# Mutating a minibinder against a UVR domain-containing protein

The target is a UVR domain-containing protein from a Spirochaetota bacterium.

Target sequence: MLQYRPYIRRMNAISKAMVLLGKEDTSRAMKELEKGMADIEALPPVSTAIFEFEKIRSIQHISQVISQMKSAESGSQVMKGFKERLSEELSRAIESEDYERAAGIRDRLRKLS

Starting binder sequence: MEEIIKELEENLEIAKEALNMVVEKIKETGKESEKIKFLKKLIKENIEEIENRIEIFKELEKQ

Predicted complex (target, then binder):
């Protein structure tokens, strides 16, 4: 029983996170997964190979789900971050009176729209 | 062993609720975005994992 506690905690965390993702609450879903990993990490050790295997496997699986969620969200955020950095560079080019560079950056921003 | 199975069955019901929510959203919007495809795949994998583990524990219970 105790040796499978990491697995039980993993499935509970993932299942709750999925409901939250269905509600479009990615922030709370992420918190549930992170809490699940922390709870598993803090479990009192059980002196069986099964406990250690389930602990390692459960942390790995939750980490993978977190990474997959971040990748799906990051695709949109990476583009926003890139556009922000281009806009900052455009401002610097104008401030430096480098209007040829400014025009190039402006054209790049239009293509990303 | 019965306690473990009961906890897994509760987790399975939660995962099935999540799947139903996604399916209803697809029906409502008529679209399956990349985020929705990812979420649906993830939920189905979780359901299958829990179902498989329940079967294993039930088999061990017979021994």
């Amino acid at each position: 029983m105790l040796q499978y506690r990491p697995y039980i905690r993993r499935m509970n965390a993932i299942s709750k996170a999925m409901v939250l993702l269905g509600k479009e609450d990615t922030s709370r879903a992420m918190k549930e997964l992170e809490k699940g990993m922390a709870d598993i990490e803090a479990l009192p050790p059980v002196s069986t190979a099964i406990f250690e295997f389930e602990k390692i496997r459960s942390i790995q699986h939750i980490s993978q789900v977190i990474s997959q969620m971040k990748s799906a969200e990051s695709g949109s955020q990476v583009m926003k971050g890139f556009k922000e950095r281009l806009s900052e560079e455009l401002s610097r080019a104008i401030e430096s009176e480098d209007y040829e560079r400014a025009a190039g950056i402006r054209d790049r921003l239009r293509k990303l729209s | 062993m019965e306690e473990i199975i009961k906890e897994l069955e509760e987790n399975l019901e939660i995962a099935k609720e999540a799947l139903n929510m996604v399916v209803e959203k697809i029906k409502e919007t008529g679209k399956e975005s990349e985020k929705i495809k990812f979420l649906k795949k993830l939920i189905k994998e979780n359901i299958e994992e829990i179902e498989n583990r329940i079967e294993i524990f039930k088999e061990l219970e017979k021994q």

All structures here are computed, and every effect on binding comes from calculation rather than experiment.

## Lys31Tyr + Phe38Trp

Lys31Tyr + Phe38Trp gives a predicted gain. In the binder's second helix, Phe38 touches only target Gln68, whereas the larger tryptophan hydrogen-bonds to Gln68 and also reaches target Leu21 and Met69. Loop position 31 has no lasting contact before or after, so tryptophan is the likelier cause, though the two are not tested apart. This candidate becomes the baseline.

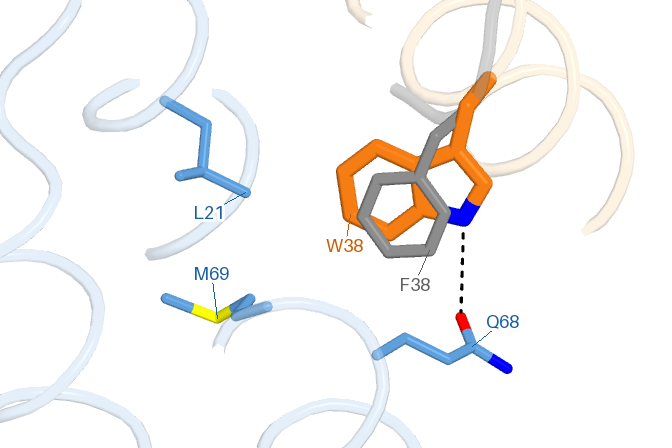
Phe38Trp with target Leu21, Gln68 and Met69; in the close-ups, old side chains are gray, new ones orange and target residues blue. In every panel, a dashed line is a polar contact in that particular model; the description keeps to bonds found in a majority of the models.

## Ile43Tyr

Ile43Tyr causes a large predicted loss. Like isoleucine, this second-helix tyrosine rests against target Met18, and it adds hydrogen bonds to the target backbone at Met18 and Gly22. However, binder Met21 loses target Val19 and Gly22, and binder Asn11 loses a hydrogen bond. The bulky ring may push the neighboring helix out of place.

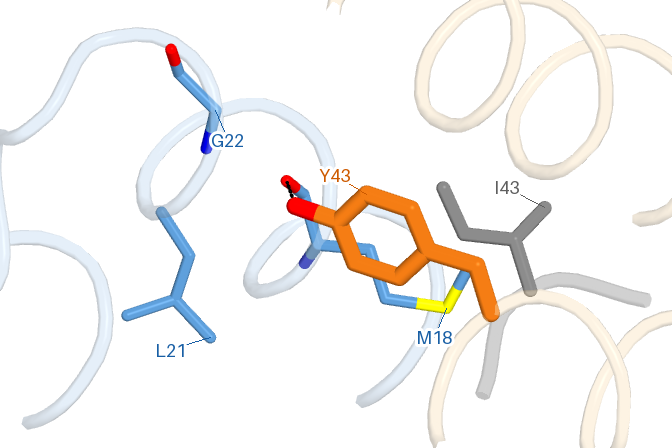
Ile43Tyr with target Met18, Leu21 and Gly22.

## Lys25Ser

With Lys25Ser, the candidate is a much poorer predicted binder. Lys25, late in the binder's first helix, forms a salt bridge with target Glu24. Serine is short and uncharged and keeps no stable contact, which suggests that this charge pair matters.

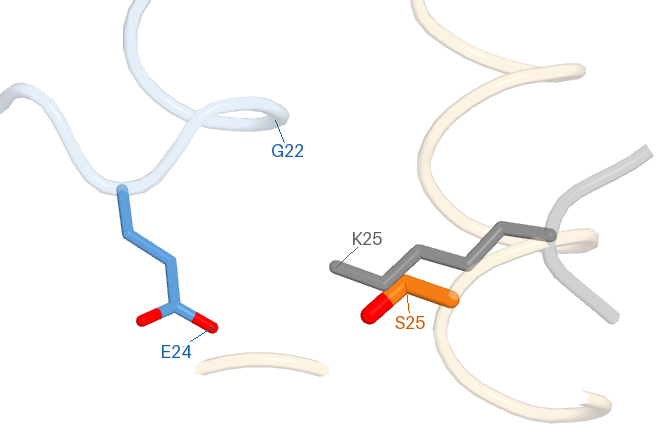
Lys25Ser with target Gly22 and Glu24.

## Phe57Leu

Phe57Leu brings a predicted loss. Near the end of the second helix, Phe57 lies against target Tyr4, a contact leucine does not sustain. Binder Glu49 also trades its hold on target Tyr7 for a salt bridge with Arg10. An aromatic ring probably helps seat this end of the binder.

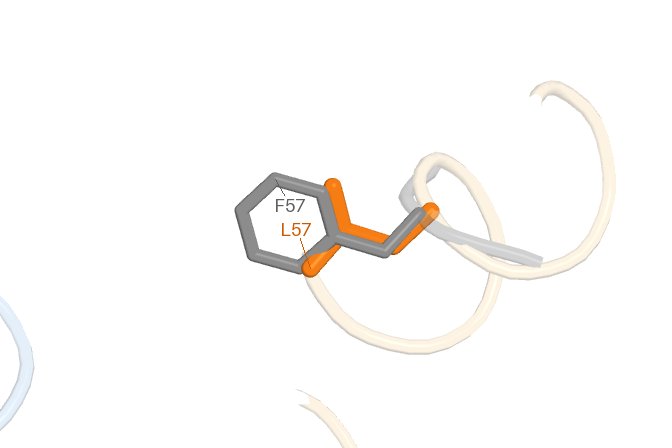
Phe57Leu, with the old binder overlaid on the new pose and no target residue near enough to draw.

## Trp38Leu + Leu42Thr

A large predicted loss follows Trp38Leu + Leu42Thr. Leucine gives up all of tryptophan's contacts with target Leu21, Gln68 and Met69. One turn along, Thr42 still touches target Met18 but offers less nonpolar surface than leucine. Losing the indole looks costly, although either mutation could contribute.

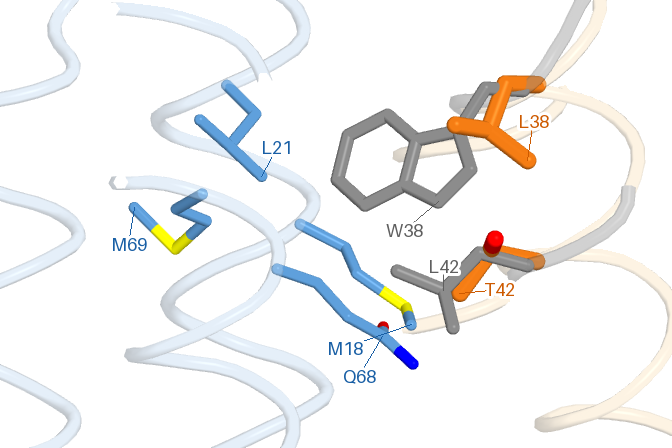
Trp38Leu + Leu42Thr with target Met18, Leu21, Gln68 and Met69.

## Leu39Arg

Leu39Arg leaves predicted binding essentially unchanged. This second-helix arginine keeps leucine's contact with target Leu21, adding a hydrogen bond to its backbone and a salt bridge with target Glu24. The cost of stripping water from the charge may offset these bonds. The baseline keeps leucine.

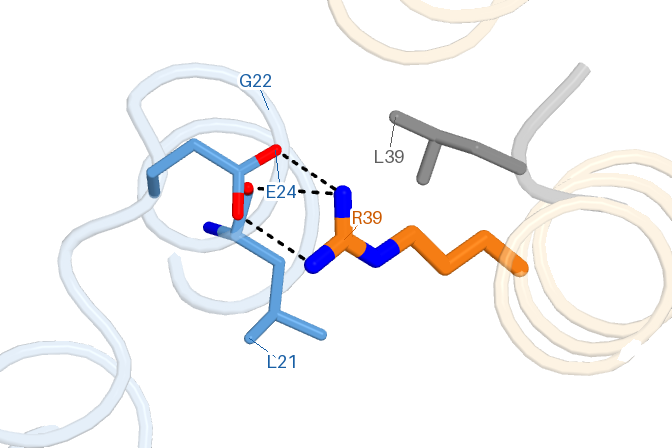
Leu39Arg with target Leu21, Gly22 and Glu24.

## Leu8Arg + Ile14Glu

Leu8Arg + Ile14Glu yields a much poorer predicted binder. In the baseline's first helix, Leu8 nestles against target Tyr7 and Ile8, and Ile14 touches target Ser15. Charged groups plausibly suit these sites badly, but the candidate's placement is too uncertain to describe new contacts or blame either mutation.

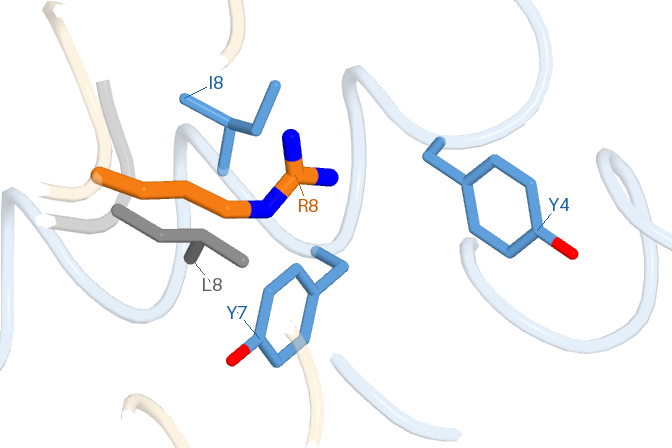
Leu8Arg with target Tyr4, Tyr7 and Ile8.

## Asn46Glu

For Asn46Glu, the result is a large predicted loss. Midway along the second helix, Asn46 hydrogen-bonds to target Ser15 and touches Met18. Glutamate bonds to target His61 instead and lies against Ile14 and Met18. Burying a charge beside those nonpolar residues is probably expensive, and binder Glu49 also loses its hydrogen bond to target Tyr7.

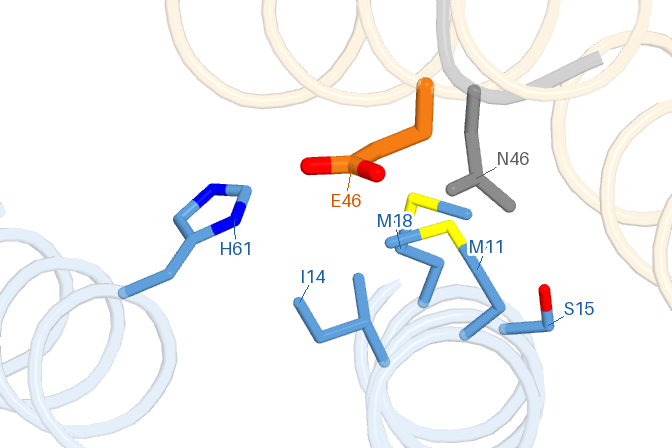
Asn46Glu with target Met11, Ile14, Ser15, Met18 and His61.

## Leu39Asp + Phe57Tyr

Leu39Asp + Phe57Tyr produces a predicted loss. Both positions keep their target partners, Leu21 and Tyr4 respectively, but binder Trp38 loses its hydrogen bond to target Gln68. Aspartate lacks the long hydrocarbon stretch that leucine and arginine can offer Leu21, though the tyrosine may share responsibility.

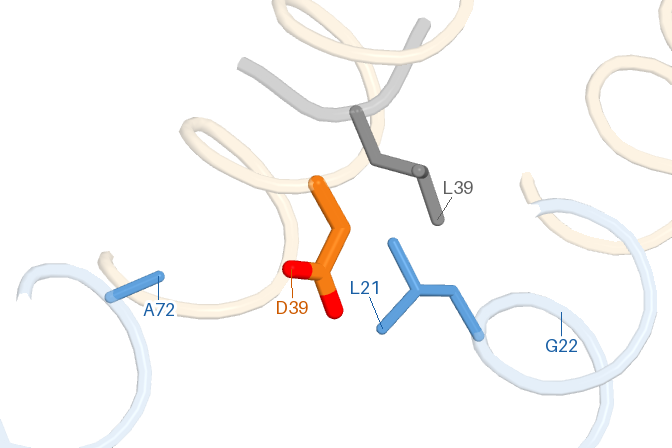
Leu39Asp with target Leu21, Gly22 and Ala72.

## Leu8Tyr

Leu8Tyr makes the candidate a much poorer predicted binder. No reliable arrangement of the complex emerges, so tyrosine's contacts are unknown. The space that leucine fills beside target Tyr7 and Ile8 may be too tight for a ring.

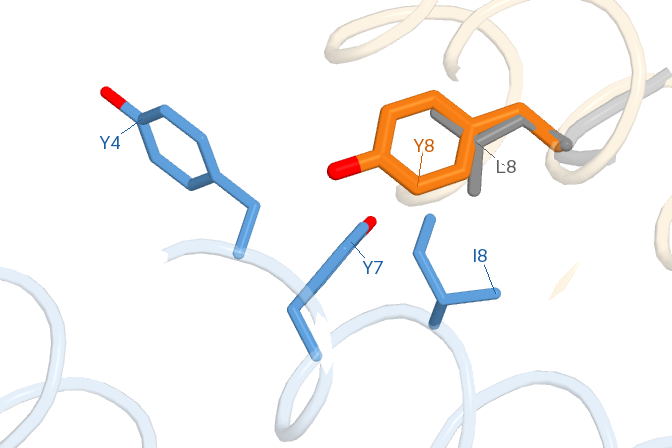
Leu8Tyr overlaid on the baseline's pose, with target Tyr4, Tyr7 and Ile8.

## Asn11Ser

Asn11Ser results in a better predicted binder. In the first helix, serine gives up asparagine's hydrogen bonds to target Asn12 and the Ile8 backbone, while keeping contact with target Met11 and a backbone hydrogen bond to Ser15. Binder Leu8 now reaches target Met11, and binder Ile4 reaches target Ile8. The smaller residue may let the helices settle closer. This is the new baseline.

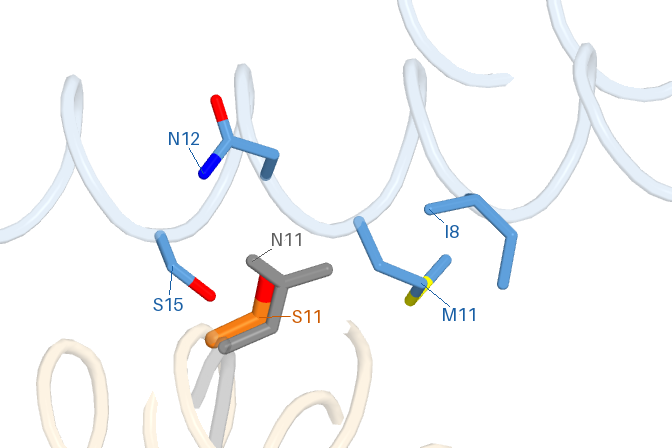
Asn11Ser with target Ile8, Met11, Asn12 and Ser15.

## Lys35Val + Arg53Lys

Lys35Val + Arg53Lys leads to a large predicted loss. Early in the second helix, Lys35 only grazes target Thr26, while valine meets target Ala72. Further along, Lys53 keeps arginine's contact with target Tyr7 but lacks its salt bridge to Glu54. Binder Leu8 also loses target Ile8 and Met11. The damage cannot be assigned to either mutation alone.

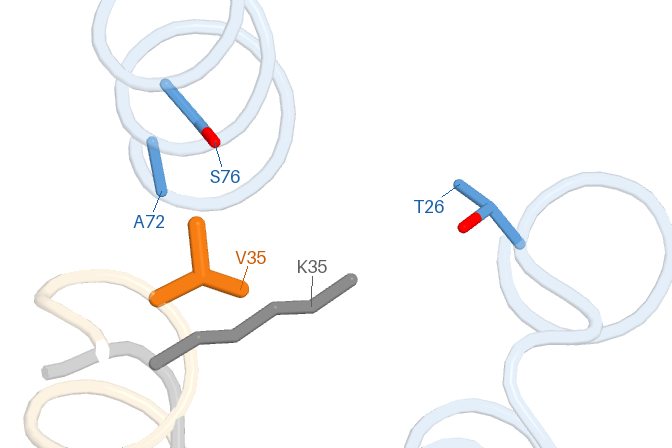
Lys35Val with target Thr26, Ala72 and Ser76.

## Leu8Tyr + Asn46Glu

Leu8Tyr + Asn46Glu again shows a large predicted loss, as each mutation did separately. It replaces the leucine touching target Tyr7, Ile8 and Met11 and the asparagine bonded to target Ser15. The modelled complex is too uncertain to reveal new contacts, and nothing suggests that one mutation rescues the other.

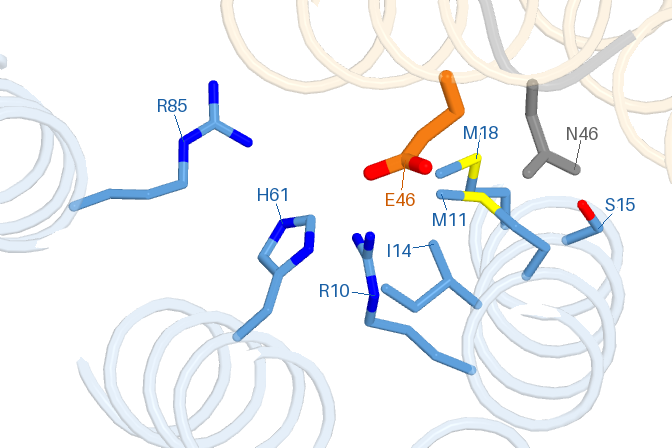
Asn46Glu with nearby target residues, including Ile14, Ser15, Met18 and His61.

## Lys25Arg + Arg53Lys

The Lys25Arg + Arg53Lys candidate is a poorer predicted binder. Arg25 preserves the salt bridge to target Glu24 and the hydrogen bond to the Gly22 backbone. Lys53 again lacks the bridge to target Glu54, and binder Leu8 again loses target Ile8. The repetition casts suspicion on Arg53Lys without isolating it.

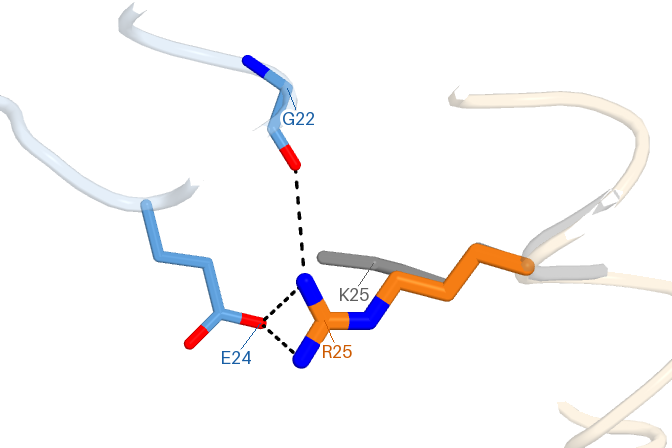
Lys25Arg with target Gly22 and Glu24.

## Lys35Tyr

Lys35Tyr has no appreciable effect on predicted binding. Tyrosine exchanges lysine's faint contact with target Thr26 for one with Ala72, which binder Trp38 now touches too. The added packing apparently brings no net benefit, and lysine stays.

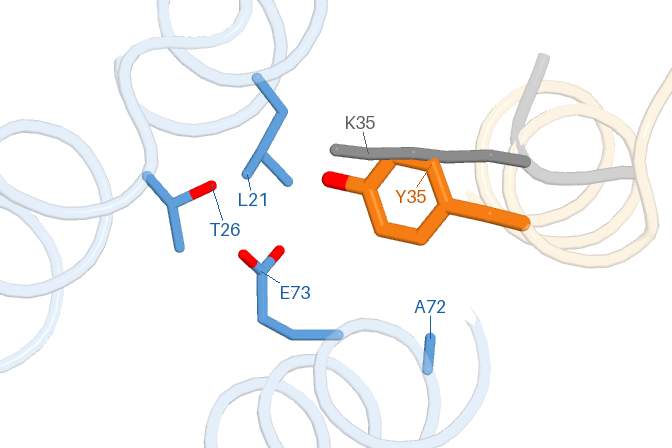
Lys35Tyr with target Leu21, Thr26, Ala72 and Glu73.

## Ser11Asp

Ser11Asp registers a predicted loss. Aspartate hydrogen-bonds to both the side chain and backbone of target Asn12, but gives up serine's contact with target Met11. Binder Ile14 also loses target Lys16. As with asparagine, extra hydrogen bonds seem not to repay a larger polar group here.

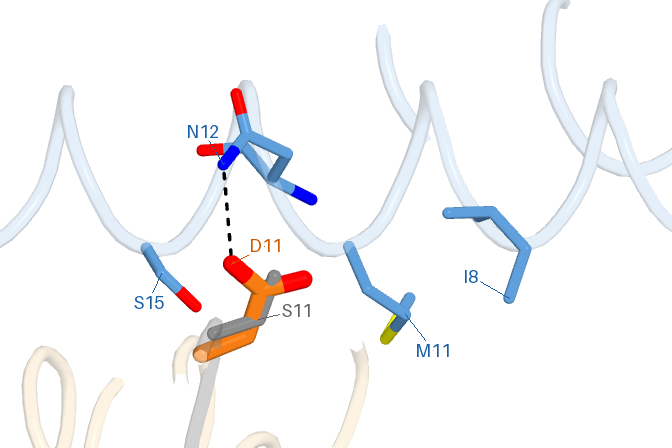
Ser11Asp with target Ile8, Met11, Asn12 and Ser15.

## Lys35Leu

With Lys35Leu comes a predicted loss. Leucine reaches target Ala72, as valine and tyrosine do, and contacts appear elsewhere, including binder Leu39 against target Met18. These contacts do not explain why it fares worse than lysine or tyrosine.

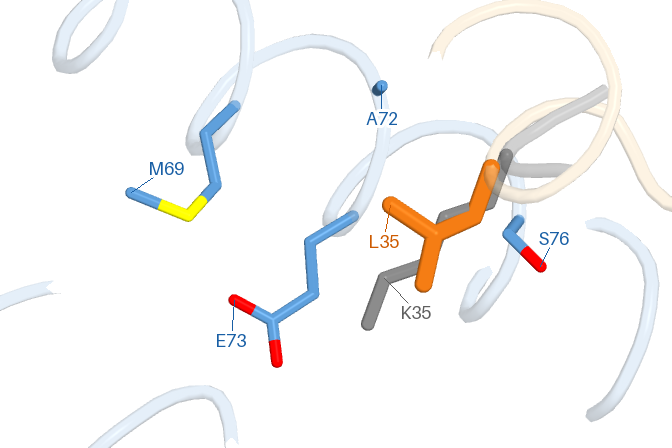
Lys35Leu, with the old binder overlaid on the new pose, beside target Met69, Ala72, Glu73 and Ser76.

## Ile4Glu + Asn46Leu

Ile4Glu + Asn46Leu delivers a predicted gain. Near the start of the first helix, Glu4 keeps isoleucine's contacts with target Met1 and Ile8. Leu46 replaces asparagine's hydrogen bond to target Ser15 and contact with Met18 by lying against target Ile14 and Ser15. Binder Ser11 gains a hydrogen bond to the target's Asn12 backbone, while binder Arg53 loses its bridge to target Glu54.

A nonpolar side chain plausibly suits the site where Asn46Glu fared badly, but neither mutation is tested alone. Both enter the baseline.

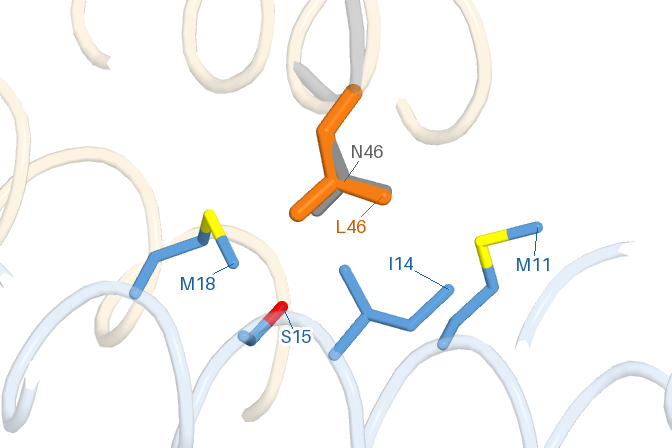
Asn46Leu, with the old binder overlaid on the new pose, beside target Met11, Ile14, Ser15 and Met18.

## Tyr31Ile

Tyr31Ile is about neutral for predicted binding. In the current baseline, loop residue Tyr31 touches target Leu109, while isoleucine finds no lasting partner. Binder Thr29 and Gly30 also lose contacts with target Leu90, Arg106 and Arg110, suggesting that this patch contributes little. Tyrosine is retained.

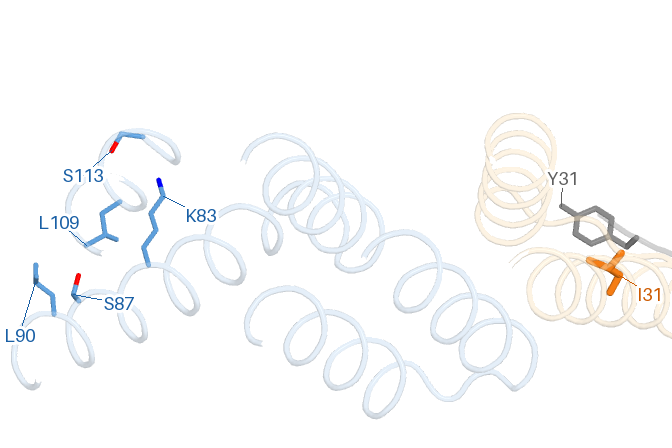
Tyr31Ile with target Lys83, Ser87, Leu90, Leu109 and Ser113.

## The resulting design

The best design carries Ile4Glu + Asn11Ser + Lys31Tyr + Phe38Trp + Asn46Leu. It is a much better predicted binder than the starting design, and its interface is modelled with confidence.

Final binder sequence: MEEEIKELEESLEIAKEALNMVVEKIKETGYESEKIKWLKKLIKELIEEIENRIEIFKELEKQ

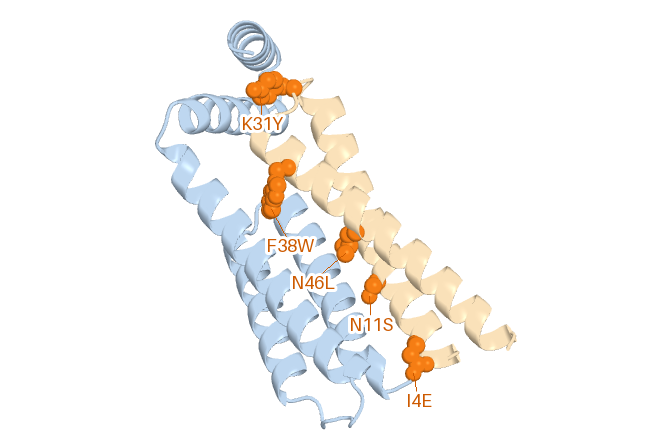
The final complex, with the target pale blue, the binder pale orange and the mutated side chains as orange spheres.

## What this target wants from a binder

The predictions favor two helices that cover the target's largely nonpolar stripe from Tyr4 to Leu21. Along it, they favor medium-sized nonpolar side chains: binder Leu8 against target Tyr7, Ile8 and Met11, and binder Ile43 against target Met18. Leu42 and Leu46 fit the same pattern, though their evidence comes from paired mutations. Binder position 11 does best with a small serine.

Toward the ends of the stripe, aromatic rings are favored, with binder Trp38 against target Leu21, Gln68 and Met69, and binder Phe57 against target Tyr4. Binder position 25 appears to need a long, positive side chain for target Glu24. Arginine is the safer choice at binder position 53, although its salt bridge is absent from the best design.

The predictions disfavor tyrosine at binder positions 8 and 43, acidic residues at 11 and 46, and leucine at 35 and 57. They tolerate isoleucine at 31, tyrosine at 35 and arginine at 39, without benefit. Throughout, a close fit along the nonpolar stripe tends to serve predicted binding better than added hydrogen bonds.